The starting design was a 94-residue helical minibinder, modelled against the strands and loops of a phage protein (possibly a single domain of it).

Target sequence: MEQLTIFDVMDETKNKLYEVLEKNGLDYKIHKYYLYSDYEGAVQYYYIRTTDNTIIDLCISDFPEIFAIHKGFRDKQIRKINNWNL

Starting binder sequence: SEDVLDLLEERVRELRAEGKERFARRAQRVADAAKKSPKLYRYFQRMAEKFSRLYSKKGLSPAEKRRKVLLEVIARGNRPIDFVKAGVSLSAFQ

In silico complex, binder last:
Amino acid sequence: MEQLTIFDVMDETKNKLYEVLEKNGLDYKIHKYYLYSDYEGAVQYYYIRTTDNTIIDLCISDFPEIFAIHKGFRDKQIRKINNWNL
Amino acid sequence: SEDVLDLLEERVRELRAEGKERFARRAQRVADAAKKSPKLYRYFQRMAEKFSRLYSKKGLSPAEKRRKVLLEVIARGNRPIDFVKAGVSLSAFQ
């Protein structure tokens, strides 16, 4: 019975992010991610920081999209963007 | 097809009537941008038409389809496109 942990349930978002990456032919490993905007749970915007220090800007929605792929982002810059509430 | 600006302004009124002021302000920002910029107006109109075609799924009422289309337009219209105003340039994403 205990093949699912609370961490597996809390990682559902990570799995959805991997699905978007894979559909776009991207083979990155997620180090951490940030939900920076949420529209009624239906469109959700994330920044992903990968293990090779790439930042990926994307959304999860009925029509997911990769907006940008950048290298060298720092967590402080990501938090500053979120403080403007886009 | 319906005019995206009319749809956005109606959505703002709906959101305010539901007490969802934060989301109403986000919808208003997109409407205001469309009013000020013919390029943004055309972009949002084409986006609304694109999502309308994509949401032409069996089982959606016309009202539900319109709501989902506008959510996509509003969400994408609020992306931080001008990071200079936010004190962050796009080059800082490197």

The binder's fourth helix lay across target Y39, V43 and Y45, with salt bridges to target E40, D62 and E65. Its first two helices met the target around Y39 and E40, and its third rested on target F63. All structures and binding effects described here were computed rather than measured. In each round, a script made replacements in the best binder so far, the incumbent.

Round 1 changed F to A at position 23, R to E at 26, Y to I at 55 and R to V at 79. Binder F23 and R26 had rested on target Y39, Y55 on target D62 and F63, and R79 had paired with target D57. The variant was predicted to bind far more weakly and had no reliable pose. Lost packing and added negative charge near an acidic surface may both have contributed.

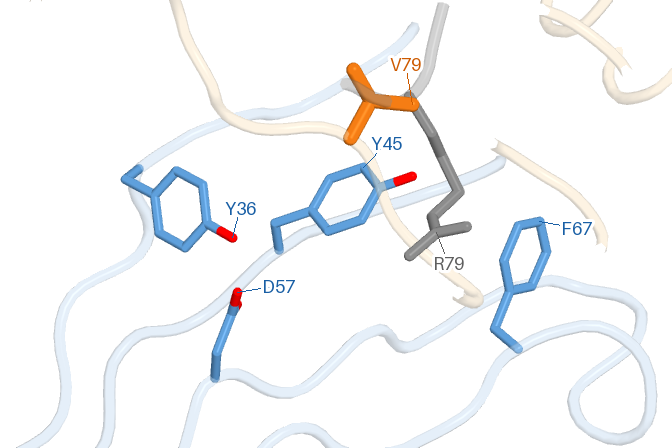
R to V at position 79, with the old side chain gray, the new one orange, and target Y36, Y45, D57 and F67 blue. Only one of the repeated predictions is pictured each time, with dashes for its possible hydrogen bonds; the discussion ignores those that don't recur across predictions.

Round 2 combined S to E at position 52, Y to A at 55, P to I at 80 and A to E at 92. Only binder Y55 had made steady contacts, including a hydrogen bond to target D62. The result was a poorer predicted binder. Its placement was uncertain, and no single cause could be identified.

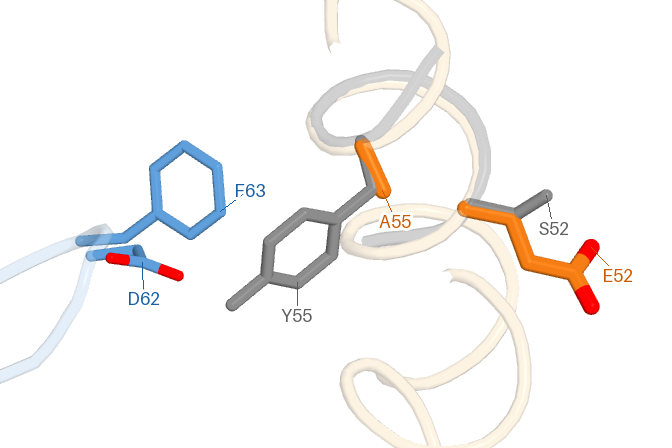
Y to A at position 55 and S to E at 52, overlaid on the incumbent's pose beside target D62 and F63.

Round 3 introduced E to A at position 72, A to M at 75, A to S at 92 and Q to K at 94. In the fourth helix, E72 had hydrogen-bonded to target S61, and A75 had nestled against target Y39, V43 and Y45. The set was predicted to impair binding severely. No dependable pose emerged, though the missing hydrogen bond or a poorly fitting methionine might have been responsible.

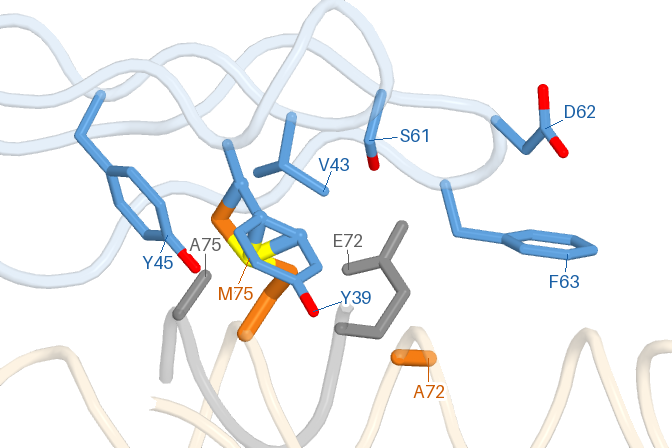
A to M at position 75 and E to A at 72, with target Y39, V43, Y45, S61, D62 and F63.

Round 4 changed only L to I at position 54, a third-helix contact with target F63. This was predicted to destabilize the complex and left its geometry unresolved. Isoleucine branches nearer the backbone than leucine, which may have suited the helix or the aromatic contact less well.

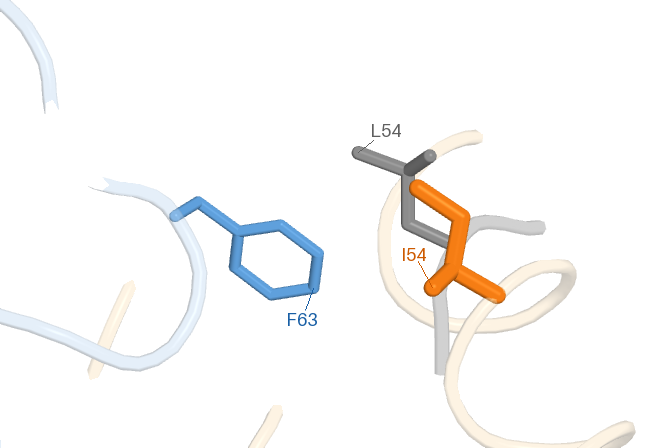
L to I at position 54, beside target F63.

Round 5 tried K to R at position 68, where the fourth helix formed a salt bridge with target D62. Predicted to bind more tightly, the variant became the incumbent. The bridge persisted, the pose shifted, and binder R26 gained a hydrogen bond to the backbone of target D38. Arginine's broad charged group may have offered better geometry for the carboxylate.

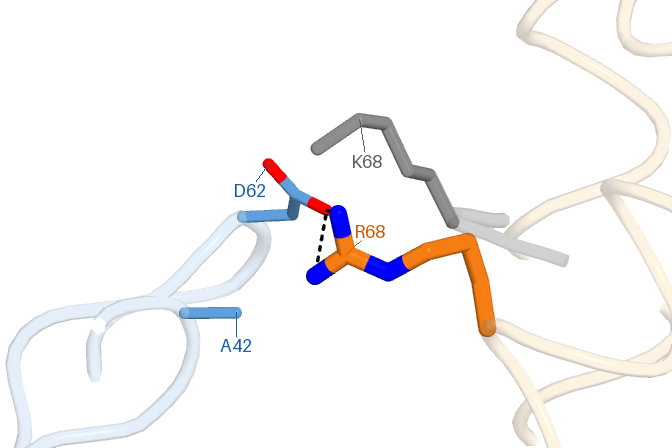
K to R at position 68, with target A42 and D62.

Round 6 made L to I at position 71, E to H at 72, A to V at 75 and R to K at 79. The old residues' target partners included E40, S61, Y39 and D57, respectively. Binding was predicted to be much weaker, and the binder could not be placed reliably. Two beta-branched residues may have disturbed the central helix.

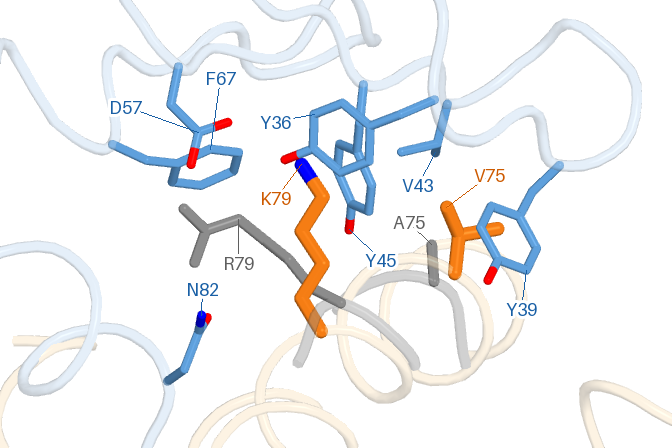
R to K at position 79 and A to V at 75, overlaid on the incumbent's pose near target Y39, V43, Y45, D57 and F67.

Round 7 paired L to I at position 54 with F to L at 93. Binder L54 had touched target F63, while F93, near the chain's end, had lain against target K32, Y33, Y34 and Y47. This gave a much poorer predicted binder with no trustworthy pose. The drop exceeded that in round 4, suggesting a contribution from the lost ring, although the incumbents differed.

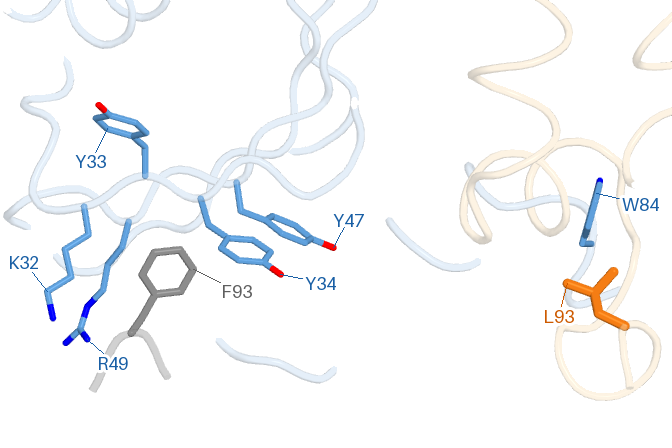
F to L at position 93, overlaid on the incumbent's pose near target K32, Y33, Y34 and Y47.

Round 8 brought L to A at position 7, E to K at 21, Y to A at 55 and L to A at 71. The first two had lacked steady contacts; Y55 had touched target D62 and F63, and L71 target E40 and V43. The replacements were predicted to improve binding and were kept. Binder A55 and A71 only grazed the target, and E72 now leaned on target F63. These contacts did not clearly explain the gain, but binder Y55 was evidently dispensable here.

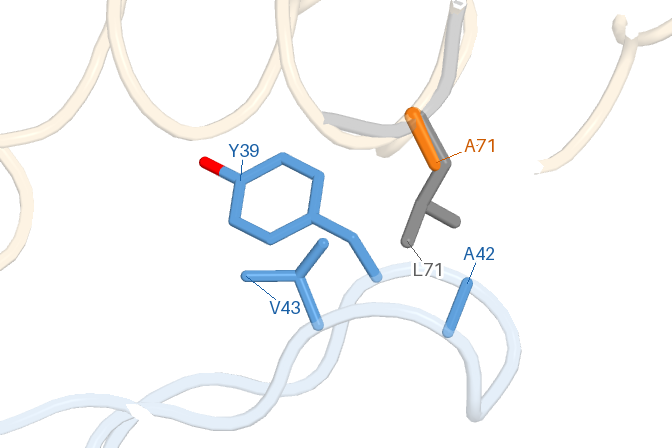
L to A at position 71, with the earlier binder overlaid on the new pose beside target Y39, A42 and V43.

Round 9 changed L to K at position 15, F to Y at 23, A to F at 71 and V to I at 88. Binder L15 had brushed target E40, F23 had pressed against it, and A71 had skimmed target Y39, A42 and V43. The combination was predicted to destabilize the complex greatly. Without a credible pose, crowding at position 71 remained only a possible explanation.

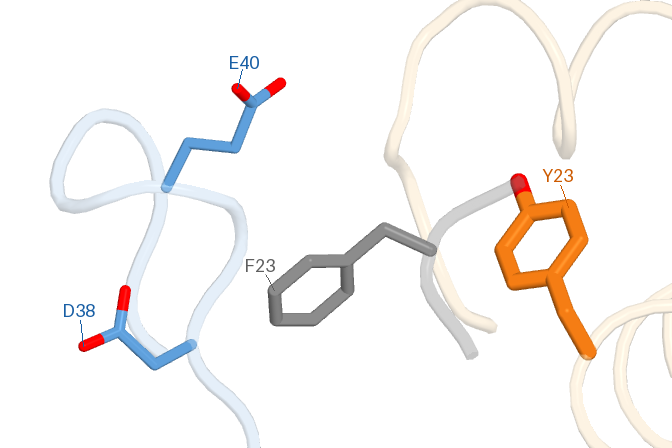
F to Y at position 23, overlaid on the incumbent's pose beside target D38 and E40.

Round 10 combined R to K at position 26, A to I at 31, L to H at 54 and A to Q at 75. Binder R26 had touched target Y39, L54 target F63, and A75 target Y39, V43 and Y45. A better predicted binder resulted and took over as incumbent. In a shifted pose, Q75 retained the packing and added hydrogen bonds to target S37 and the backbone of target V43. Its amide plausibly helped by satisfying polar groups beside a hydrophobic patch, though its effect was not isolated.

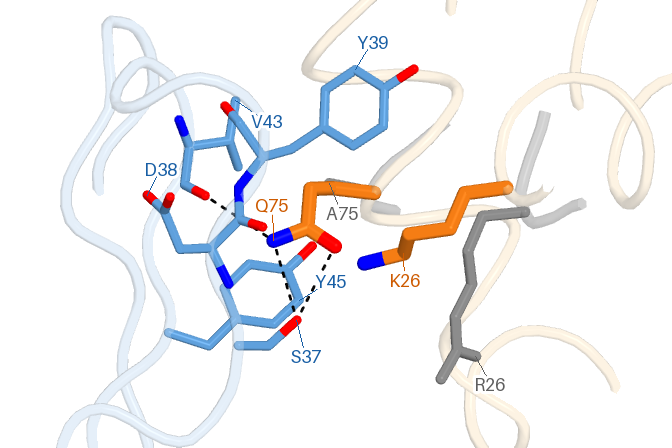
A to Q at position 75 and R to K at 26, with target S37, D38, Y39, V43 and Y45.

Round 11 made F to Y at position 51, which had rested on target F63, and A to E at 92, a loop position without a steady partner. The pair was predicted to stabilize the complex and was carried forward. Binder Y51 kept the contact, H54 settled more closely on target F63, and E92 remained unengaged. The accompanying shift in pose may have improved packing.

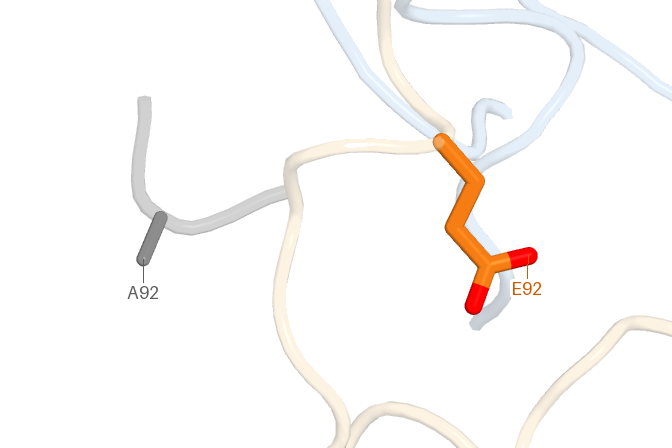
A to E at position 92, with the earlier binder overlaid on the new pose and no target residue near enough to draw.

Round 12 introduced F to Q at position 23, R to D at 67, P to L at 80 and L to M at 90. Binder F23 had covered target Y39 and E40, and R67 had formed a salt bridge with that glutamate. The variant was predicted to bind far more weakly. Its pose was uncertain, but an aspartate facing target E40 would probably be repelled.

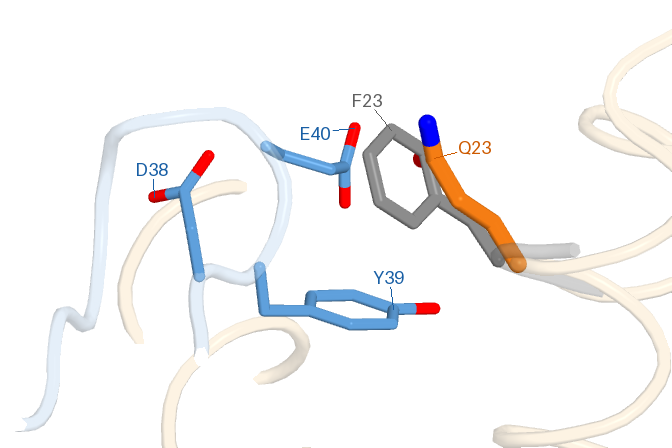
F to Q at position 23, overlaid on the incumbent's pose beside target D38, Y39 and E40.

Round 13 tried Y to F at position 51, A to P at 71, Q to A at 75 and L to M at 90. Binder Y51 had touched target F63, A71 target Y39, and Q75 had hydrogen-bonded to target S37 and V43. Together the replacements were predicted to impair binding sharply. The glutamine's side-chain hydrogen bonds vanished, and binder F23 left target Y39 and E40 as the pose moved. Proline may also have distorted the fourth helix.

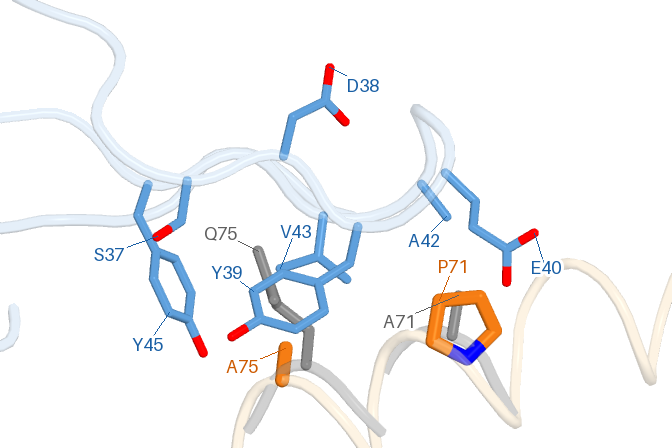
Q to A at position 75 and A to P at 71, near target S37, Y39, A42, V43 and Y45.

Round 14 changed only L to S at position 15, in the first helix, which had lightly touched target Y39 and E40. This was a far poorer predicted binder. Serine made no steady contact, the pose shifted, and hydrogen bonds from binder F23 to target Y39 and binder K26 to target S37 disappeared. Leucine may have braced neighboring interface residues despite its slight direct contact.

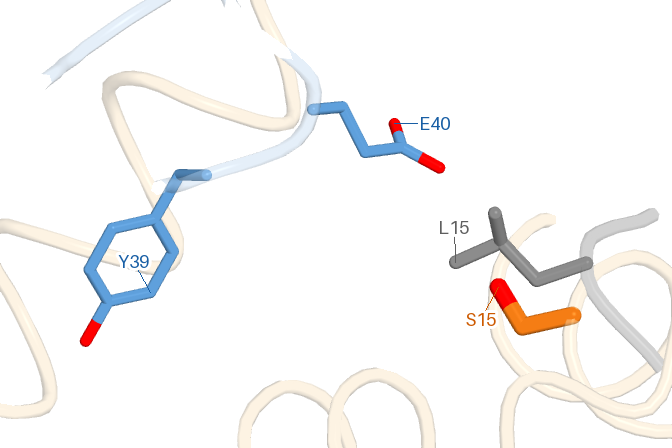
L to S at position 15, beside target Y39 and E40.

Round 15 made R to F at position 11, L to F at 15, F to Y at 23 and I to V at 81. Binder R11 had formed a salt bridge with target E40, with L15 and F23 alongside. The set was predicted to destabilize the complex markedly. Both F15 and Y23 lay against target Y39 and E40, and binder K20 gained a bridge to that glutamate. Losing the R11 bridge and bringing binder E18 near the same negative charge may have outweighed these gains.

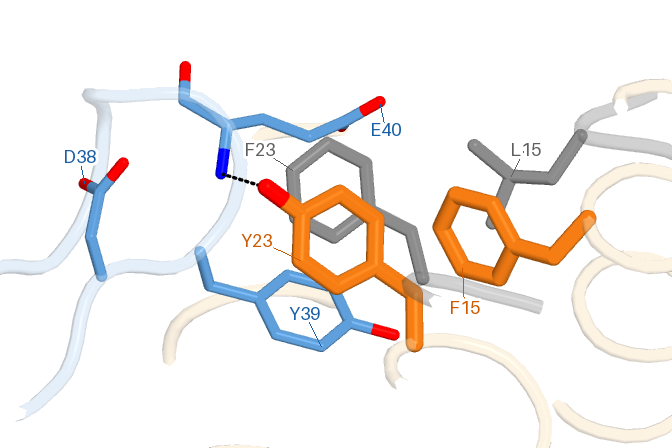
F to Y at position 23 and L to F at 15, with target D38, Y39 and E40.

Round 16 paired L to Y at position 15 with F to G at 93. Binder L15 had grazed target Y39 and E40, while F93 by then rested on target K80 and W84. The variant was predicted to bind more weakly. Binder Y15 hydrogen-bonded to both of its target neighbors, but G93 made no steady contact. Either the lost ring or the bulk of tyrosine could have offset the new bonds.

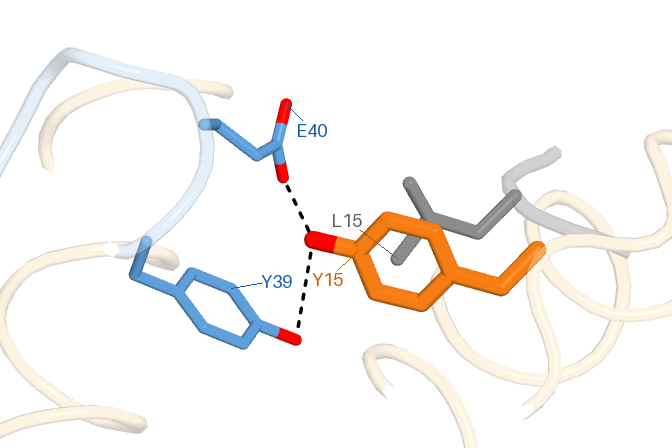
L to Y at position 15, beside target Y39 and E40.

The best design overall was the incumbent from round 11, which carried the replacements of rounds 5, 8, 10 and 11 and was predicted to bind far more tightly than the start.

Final binder sequence: SEDVLDALEERVRELRAEGKKRFARKAQRVIDAAKKSPKLYRYFQRMAEKYSRHASKKGLSPAEKRRRVLAEVIQRGNRPIDFVKAGVSLSEFQ

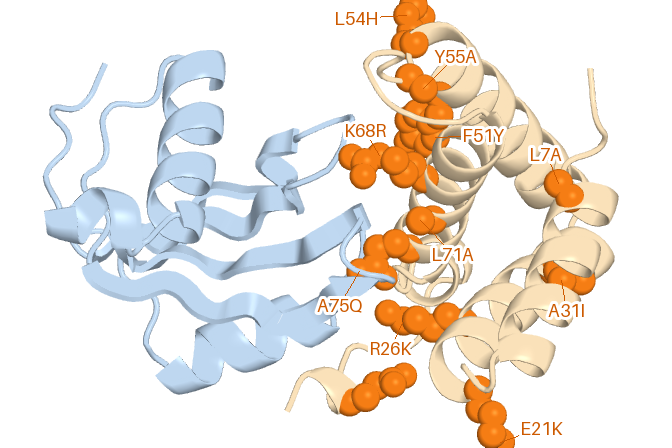
The final complex, with the target pale blue, the binder pale orange, and side chains differing from the start as orange spheres.

For this target, the predictions favored positive side chains facing its acids: binder R11 and R67 at target E40, R68 at target D62, and R76 at target E65. Arginine at position 68 was the only gain isolated by a single replacement. Around target Y39, the favored binder offered hydrophobic L15, F23 and I74, a small A71, and a Q75 that both packed and hydrogen-bonded. It also set the rings of Y51 and H54 against target F63, R79 along target Y45 and F67, and F93 against target K80 and W84.

The predictions directly disfavored serine at binder position 15 and isoleucine at 54. Less certainly, because the replacements came in groups, they argued against removing the interface arginines, replacing F23 or F93, and placing proline or a large ring at position 71.